# A nanobody against a 4Fe-4S binding protein, mutation by mutation

The target is a 4Fe-4S binding protein from Chloroflexota, of the kind that uses cysteines to hold iron-sulfur clusters. The binder is a nanobody. Nothing here has been measured at the bench: the structures and the effects on binding are all computed.

Target sequence: MKFLAHKQEICDGCRKCEEVCSQLYFKTTDRNYSAIRINNNFNTYHAKKCTQCGECINMCTANAIYRDRNGVVRIDKKLCVGCMGCVGFCTELVMFYNDDQPTPFKCVACGACVKACPKHALEILVSQA

Starting nanobody sequence: QVQLVESGGGLVRPGGSLRLSCAASGSSSTFDLMGWYRQAPGKQRELVARIFLYGETDYADSVKGRFTISRDNAKNAVYLQMNSLKPEDTAVYYCNAYLVTETLYEYWGQGTQVTVSS

This is the structural model for those sequences.
Amino acid sequence: MKFLAHKQEICDGCRKCEEVCSQLYFKTTDRNYSAIRINNNFNTYHAKKCTQCGECINMCTANAIYRDRNGVVRIDKKLCVGCMGCVGFCTELVMFYNDDQPTPFKCVACGACVKACPKHALEILVSQA
Amino acid sequence: QVQLVESGGGLVRPGGSLRLSCAASGSSSTFDLMGWYRQAPGKQRELVARIFLYGETDYADSVKGRFTISRDNAKNAVYLQMNSLKPEDTAVYYCNAYLVTETLYEYWGQGTQVTVSS
């Protein structure tokens, strides 16, 4: 199972990861289009991003959510009907949507933010789950 | 300096097939996203297909099931297999690529003509 990991002890909160994610996927600097979100709690920075747990797969009645061969949970945009039930179901609150987009979105462990992080606080890991 | 060079365009009858290729030069880094856009006369440029470094793809609805995008990361190249071609697929096809560093760099090719007509 491929997933994005964050080392909060190294992160300085610069949010370049948010900018590169929104720019790559949606061609905007608006961080509401980023699948990774950095939260500041007294200068401790936590990254909210999908853990690839897959609990949303079985709740999708349109059968639009699946796990690929690398273990990454994906949304088939052809099958998705835009009901947004998975957004509310996600216990980590890392399934996102915006009103101008027909489908929700989440981190898919693409690694672009890893390359952009100046502190090297991000990493793509593989687990045997 | 990065250059994207398209090839494989041409004239084909409806129902035929073409394979577009795009090769990059001047970049030692593998692109994070590569894809194809097209522009028909009098229309806006539109996304046809794109493929991320890890293999995820997006297709325009009008080409799903007929076109297949692939990439070769070792060659820093992207390909578009176009099957069951229709006259409405006639356009100039442009290769596009993104490179992520501290910033996001976008590159375009010069385009290759695809004409589908009897």
């Amino acid at each position: 199972m491929k997933f994005l990991a964050h080392k909060q002890e190294i992160c300085d909160g610069c949010r370049k990861c948010e900018e590169v994610c929104s720019q790559l996927y949606f061609k905007t600097t608006d961080r509401n289009y980023s699948a990774i979100r950095i939260n500041n709690n007294f200068n401790t920075y936590h990254a909210k991003k999908c853990t690839q747990c897959g609990e949303c797969i079985n709740m999708c009645t349109a059968n639009a959510i699946y796990r690929d061969r690398n273990g990454v949970v994906r949304i088939d945009k052809k099958l998705c009907v835009g009901c947004m039930g998975c957004v509310g179901f996600c216990t980590e609150l890392v399934m996102f949507y915006n009103d101008d987009q027909p489908t929700p979105f989440k981190c898919v462990a693409c690694g672009a933010c890893v390359k952009a992080c100046p502190k090297h606080a991000l990493e793509i890991l593989v687990s045997q789950a | 300096q990065v250059q994207l060079v398209e090839s494989g365009g041409g004239l084909v009858r409806p129902g035929g097939s073409l394979r577009l290729s795009c090769a990059a030069s001047g970049s030692s880094s593998t692109f994070d996203l590569m894809g194809w856009y097209r522009q028909a006369p009098g229309k806006q440029r539109e996304l046809v297909a794109r493929i991320f470094l890890y293999g995820e793809t997006d297709y325009a609805d009008s080409v799903k099931g007929r076109f297949t995008i692939s990439r070769d990361n070792a060659k820093n190249a992207v390909y578009l297999q176009m099957n069951s071609l229709k006259p409405e697929d006639t356009a100039v096809y442009y290769c596009n690529a993104y490179l992520v560093t501290e910033t996001l760099y976008e590159y375009w090719g010069q385009g290759t003509q695809v004409t589908v007509s009897s």

## How the starting design sits

The modelled site on the target is a greasy patch ringed by positive charge. Val20, Leu24, Tyr25 and Ala112 supply the nonpolar surface, while Lys27, Lys77, Lys115 and Arg74 surround it.

The nanobody answers both features. From CDR1, Leu33 rests against the target's Leu24 and Asp32 forms a salt bridge with Lys115. In CDR2, Phe52 covers Tyr25, Tyr54 lies against Cys110, and Glu56 and Asp58 pair with Arg74 and Lys77. In CDR3, Val100 fills a spot beside Val20 and Ala112, and Leu104 meets Gln23 and Leu24. Tyr98, also in CDR3, touches Leu24 and hydrogen-bonds to Lys27, as does the framework residue Tyr37.

## p.Phe52Ser with p.Val100Ile

The first round changes two binder residues at once. Phe52, in CDR2, covers the target's Tyr25. Val100, in CDR3, nestles against Val20 and Ala112, and its backbone hydrogen-bonds to Lys115.

If I had to sum up p.Phe52Ser plus p.Val100Ile in a word, it'd be worse, and by a large predicted margin. The parent sequence stays as it is. The model no longer places the binder reliably, so there are no new contacts to read. Serine is too small and polar to replace an aromatic ring, which may be part of the problem, but the pair can't be separated here.

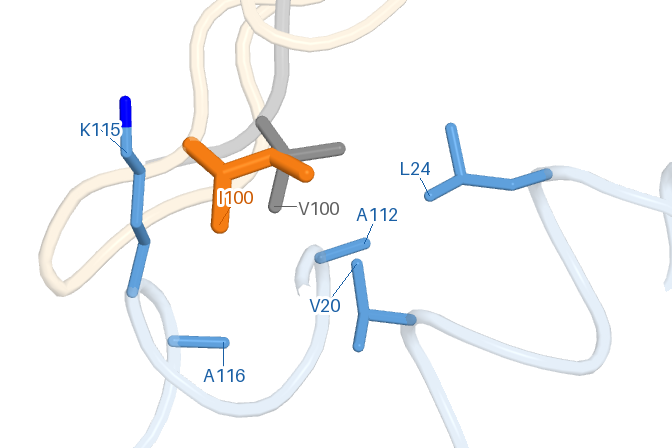
Close-up of p.Val100Ile near the target's Val20, Leu24, Ala112, Lys115 and Ala116, with the old side chain in gray, the new one in orange and the target's residues in blue. Dashes in these pictures mark polar contacts in a single prediction; only those that persist from model to model count as bonds in the text.

## p.Val100Lys

This round returns to Val100 alone, with its nonpolar contacts to the target's Val20 and Ala112 and its backbone hydrogen bond to Lys115.

With p.Val100Lys, the binder is predicted to bind the target far less tightly, and the mutation is dropped. Again the model finds no dependable placement. A likely reason is charge: lysine brings a positive group to a nonpolar spot that has the target's Lys115 beside it.

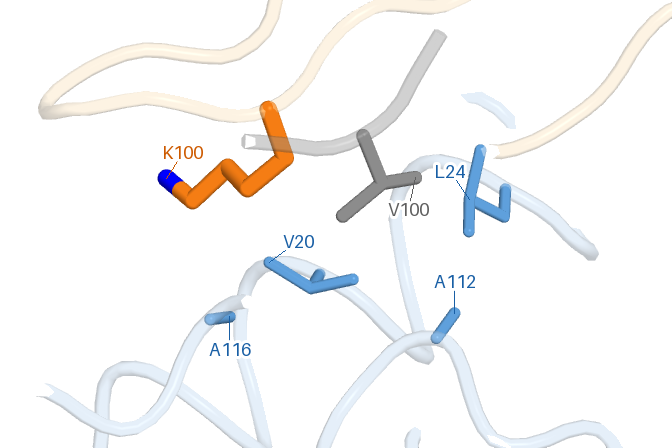
Close-up of p.Val100Lys with the target's Val20, Leu24, Ala112 and Ala116.

## p.Glu102Tyr with p.Tyr105Thr

Both mutations are in CDR3. Glu102 makes only marginal contact with the target's Lys16, and Tyr105 has no lasting contact with the target.

Bottom line on p.Glu102Tyr plus p.Tyr105Thr: improved binding, according to the prediction. Both mutations are carried forward into the parent sequence. Tyr102 now lies against Ala116 and Pro118, while Thr105 still touches nothing on the target. The new aromatic surface at 102 is the plausible source of the gain, but this round alone doesn't prove it.

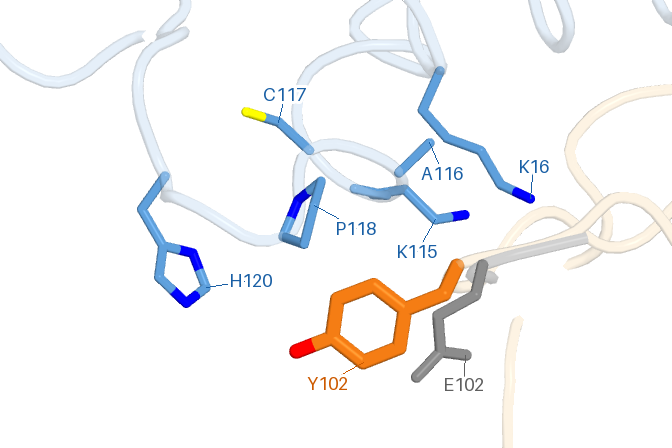
Close-up of p.Glu102Tyr with the target's Lys16, Lys115, Ala116, Cys117, Pro118 and His120.

## p.Tyr102Glu

Here position 102 goes back to glutamate while Thr105 stays. The residue being replaced is the tyrosine that covers the target's Ala116 and Pro118.

If p.Tyr102Glu is introduced, the predicted verdict for binding will be impairment, and a large one. Tyr102 is kept. Glu102 has only glancing contact with Lys16, Ala116 and Pro118, and the binder's Tyr54 also loses its contact with Cys110. With Thr105 held constant, the drop isolates the value of tyrosine over glutamate at 102. Glutamate probably offers too little nonpolar surface here, even with a lysine close by.

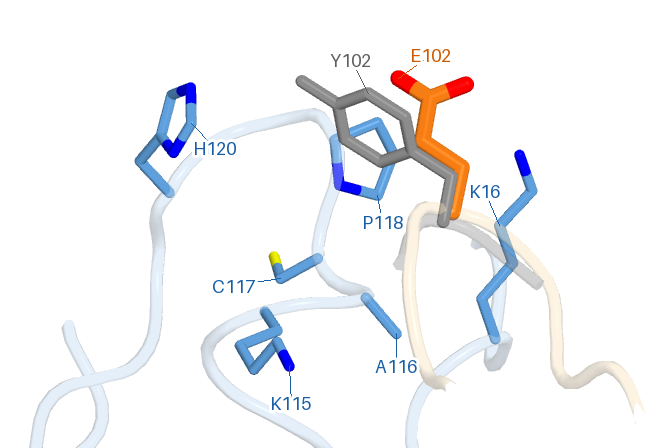
Close-up of p.Tyr102Glu with the target's Lys16, Lys115, Ala116, Cys117, Pro118 and His120.

## p.Phe31Met

Phe31 sits in CDR1, next to Asp32, but has no lasting contact with the target itself.

p.Phe31Met vs. the parent sequence: weaker, by prediction, so Phe31 remains. Met31 doesn't touch the target either, and the contacts don't explain the loss. An indirect effect on the shape of CDR1 is possible, but nothing here shows it.

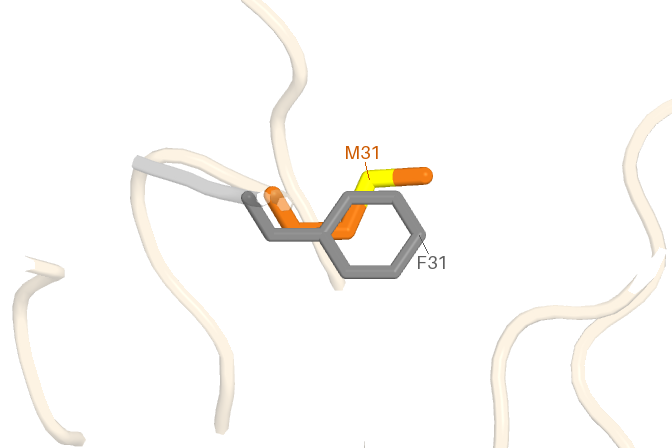
Close-up of p.Phe31Met, where no target residue is close enough to be drawn.

## p.Glu106Asp

Glu106, late in CDR3, forms a salt bridge with the target's Lys27 in the parent sequence.

If I had to sum up p.Glu106Asp in a word, it'd be worse, with a large predicted drop. Glu106 stays. Asp106 has no lasting contact with the target, and the salt bridge is gone. Aspartate carries the same charge on a shorter side chain, so it probably can't reach the lysine.

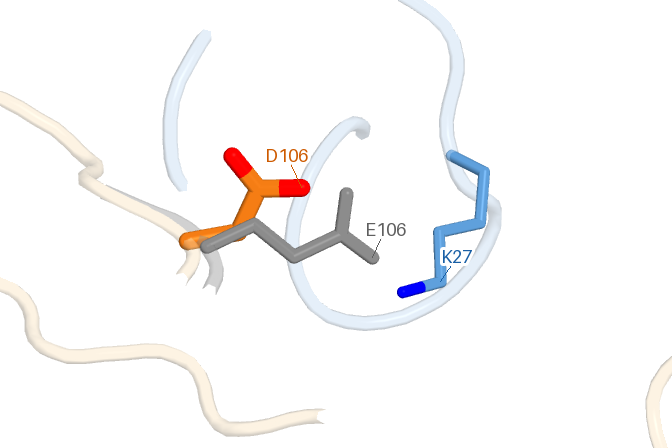
Close-up of p.Glu106Asp with the target's Lys27.

## p.Asp32Glu

This CDR1 mutation is the reverse swap, from the shorter acid to the longer one. Asp32 forms a salt bridge with the target's Lys115.

With p.Asp32Glu, the binder appears, in the model, to bind the target less tightly, and Asp32 is retained. Glu32 keeps the salt bridge and even gains contact with Leu24 and Ala112. However, the backbone hydrogen bond from the binder's Val100 to Lys115 disappears. The longer side chain may disturb the arrangement around that lysine.

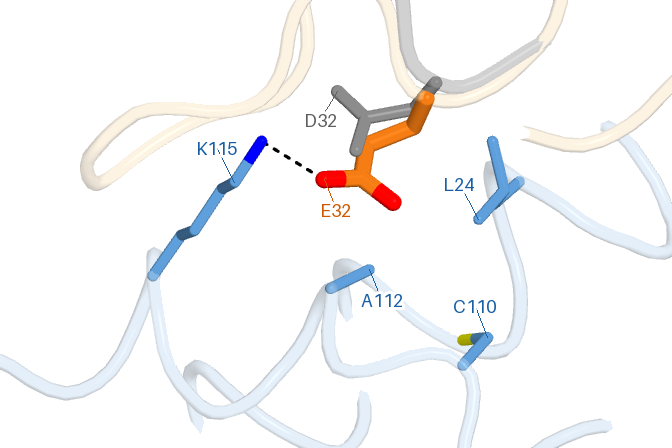
Close-up of p.Asp32Glu with the target's Leu24, Cys110, Ala112 and Lys115.

## p.Thr103Leu

Thr103 lies in CDR3 beside Tyr102 and only grazes the target's Lys16.

Bottom line on p.Thr103Leu: much poorer binding, as predicted, so Thr103 stays. Leu103 only grazes Lys16 too. The damage shows up next door, where Thr101 loses its backbone-to-backbone hydrogen bond with Ala116 and Tyr102 loses its contact with the same residue. The bulkier, nonpolar leucine may shift this stretch of the loop.

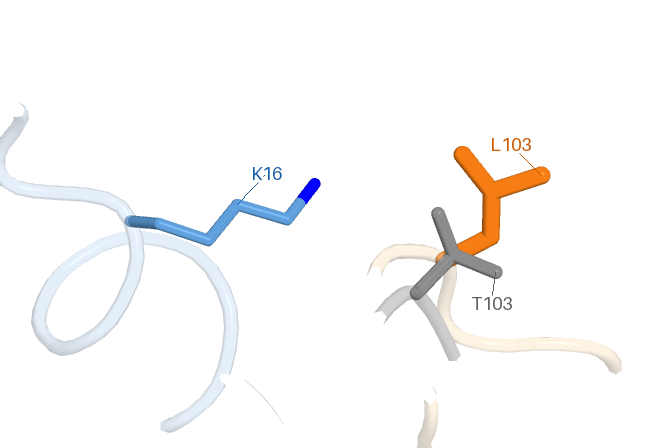
Close-up of p.Thr103Leu with the target's Lys16.

## p.Tyr102Asp

Position 102 comes up again, this time with the shorter acid. Tyr102 is still resting on the target's Ala116 and Pro118.

If p.Tyr102Asp is introduced, the expected verdict for binding will be impairment, again large. Tyr102 stays. The backbone of Asp102 hydrogen-bonds to Lys16, but the aromatic contacts vanish and the binder's Leu104 comes away from Leu24. As with glutamate, a small charged side chain probably can't replace the ring's nonpolar surface.

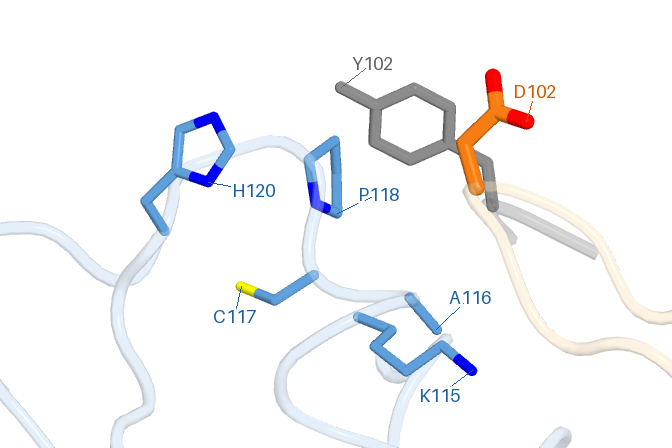
Close-up of p.Tyr102Asp with the target's Lys115, Ala116, Cys117, Pro118 and His120.

## p.Thr101Gly

Thr101, in CDR3, is held to the target's Ala116 by a hydrogen bond between the two backbones.

p.Thr101Gly vs. the parent sequence: weaker, the model predicts, so Thr101 remains. Gly101 has only slight contact with Lys115 and Ala116, without the hydrogen bond. Val100 gains contact with Leu24, but Tyr102 leaves Ala116. Glycine's flexibility may make the loop harder to hold in its bound shape.

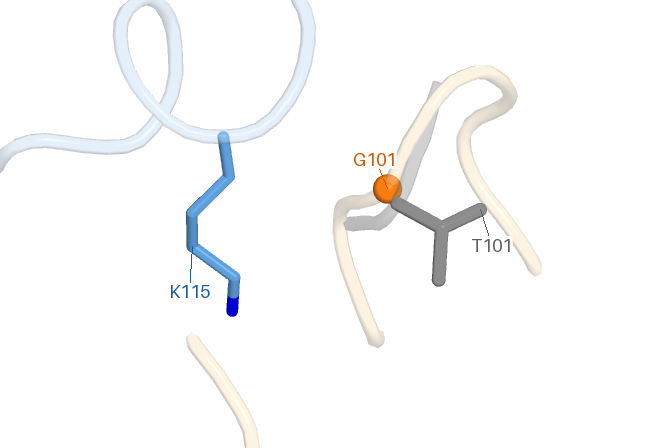
Close-up of p.Thr101Gly with the target's Lys115.

## p.Leu33Ile

Leu33, in CDR1, sits against the target's Leu24. Isoleucine is equally greasy and the same size, but it branches closer to the backbone.

If I had to sum up p.Leu33Ile in a word, it'd be worse, and far worse by prediction. Leu33 is kept. The model can't settle on a placement, so there are no new contacts to compare. Since size and polarity barely change, the shape of the side chain is the likeliest culprit.

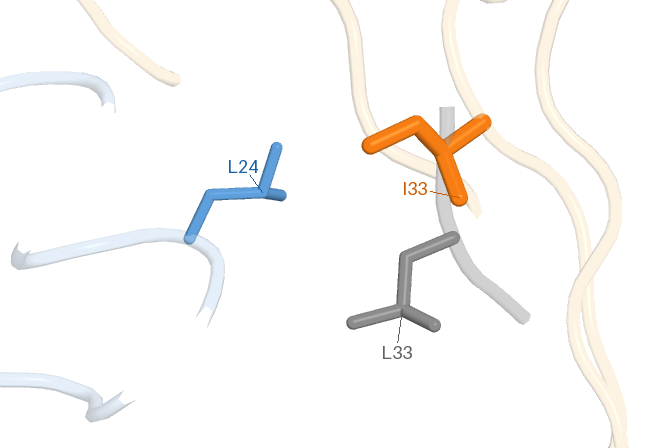
Close-up of p.Leu33Ile with the target's Leu24.

## p.Phe52Met

This round tests CDR2 position 52 on its own. Phe52 covers the target's Tyr25.

With p.Phe52Met, the binder is predicted to bind the target far less tightly, so Phe52 stays. The placement is unreliable once more. Methionine is nonpolar but not aromatic, which suggests that grease alone isn't enough opposite Tyr25.

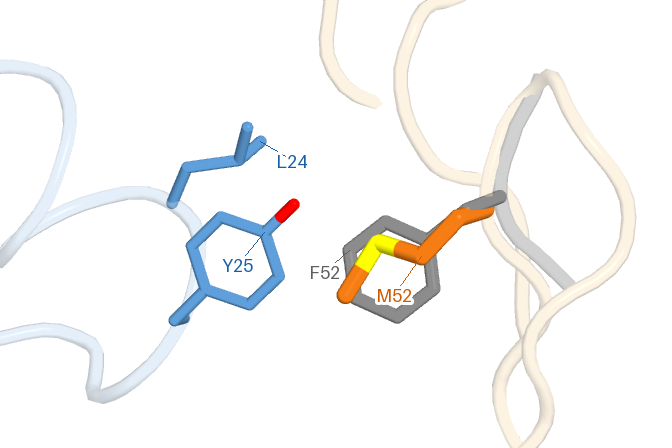
Close-up of p.Phe52Met with the target's Leu24 and Tyr25.

## p.Arg50Gln

Arg50, in CDR2, uses its side chain to hydrogen-bond to the backbone of the target's Tyr25. It also puts its positive charge close to Lys77.

Bottom line on p.Arg50Gln: improved binding, by prediction, and Gln50 joins the parent sequence. Gln50 hydrogen-bonds to Lys27. Other contacts are lost: Tyr37 and Tyr98 give up their hydrogen bonds to Lys27, and Tyr102 its contact with Ala116. The gain probably comes from removing a positive charge that faced a lysine while keeping a polar side chain.

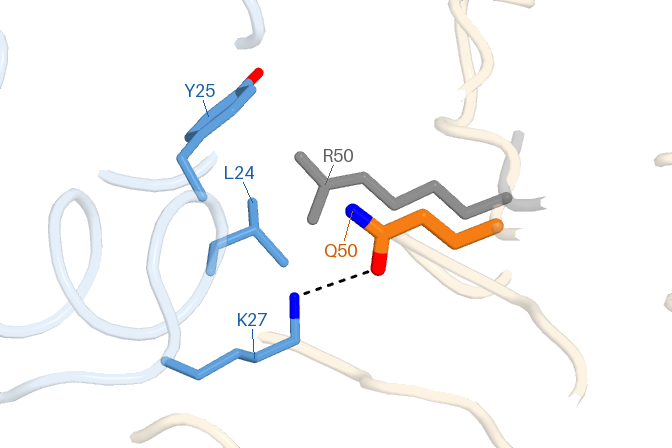
Close-up of p.Arg50Gln with the target's Leu24, Tyr25 and Lys27.

## p.Tyr98Leu

Tyr98, in CDR3, now lies against the target's Lys27.

If p.Tyr98Leu is introduced, the modelled verdict for binding will be impairment, and a large one. Tyr98 stays. Leu98 turns to Leu24 instead, and Gln50 loses its hydrogen bond to Lys27. An aromatic ring can sit favorably beside a lysine's charge in a way leucine can't, which may explain the loss.

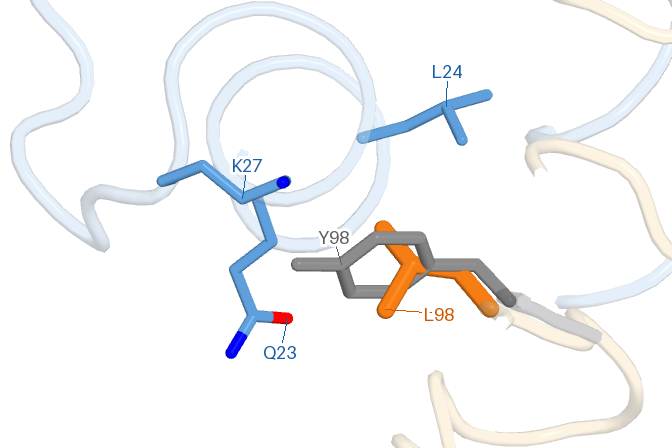
Close-up of p.Tyr98Leu with the target's Gln23, Leu24 and Lys27.

## p.Leu53Asp

Leu53 sits in CDR2 between Phe52 and Tyr54, without lasting contact with the target.

p.Leu53Asp vs. the parent sequence: stronger, in the prediction, and Asp53 is carried forward. Asp53 makes no lasting contact either, though its neighbor Phe52 now also reaches Leu24. A negative charge may suit a target surface this rich in lysine, but the contacts don't settle the matter.

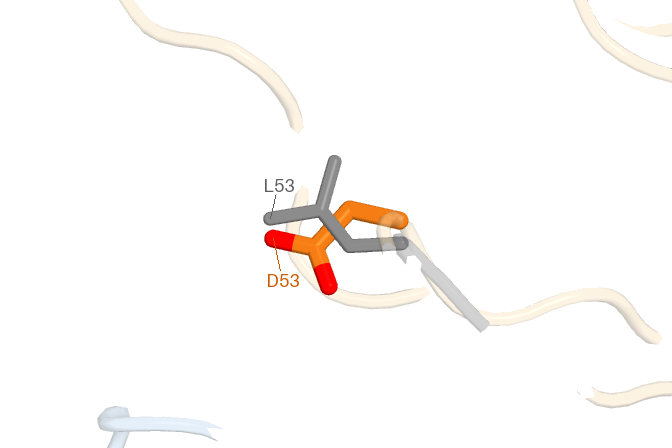
Close-up of p.Leu53Asp, where no target residue is close enough to be drawn.

## The best design

The overall best is this last sequence, which combines p.Glu102Tyr, p.Tyr105Thr, p.Arg50Gln and p.Leu53Asp. It is predicted to bind far better than the starting design, and the model places it with confidence.

Final nanobody sequence: QVQLVESGGGLVRPGGSLRLSCAASGSSSTFDLMGWYRQAPGKQRELVAQIFDYGETDYADSVKGRFTISRDNAKNAVYLQMNSLKPEDTAVYYCNAYLVTYTLTEYWGQGTQVTVSS

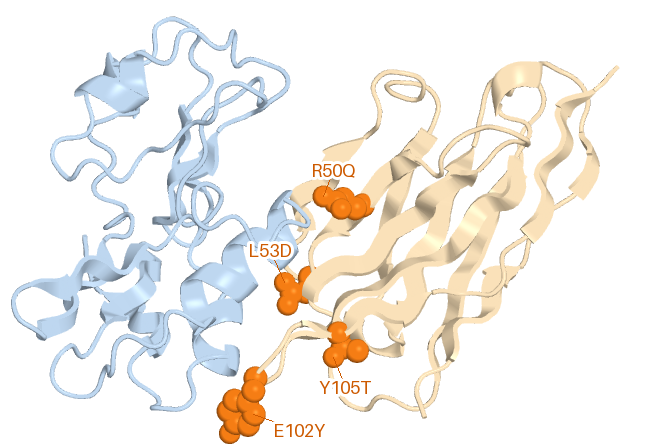
The whole final complex, with the target in pale blue, the binder in pale orange and the side chains that differ from the start as orange spheres.

## What this target wants from a binder

The predictions favor nonpolar side chains of specific shape at the center. Leu33 meets Leu24, and even isoleucine fails there. Phe52 covers Leu24 and Tyr25, and methionine fails in its place. Val100 fills the spot near Val20 and Ala112; lysine fails there, while isoleucine was seen only alongside p.Phe52Ser and remains an open question.

Around that center, they favor acids matched in length to the target's positive charges. Asp32 suits Lys115 better than glutamate does. Glu106 outperforms aspartate, although its salt bridge with Lys27 isn't among the final contacts. Glu56 and Asp58 pair with Arg74 and Lys77, but neither was varied.

Aromatic residues are favored at 98, beside Lys27, and at 102, beside Pro118, where both acids do much worse. Thr101 and Thr103 appear to help hold CDR3 in place. At 50, a neutral polar glutamine beats arginine.

What to avoid is extra positive charge facing the lysines, and small or charged side chains where the target offers a nonpolar surface. Two points stay uncertain: the separate effect of p.Tyr105Thr, and why positions 31 and 53 matter without touching the target.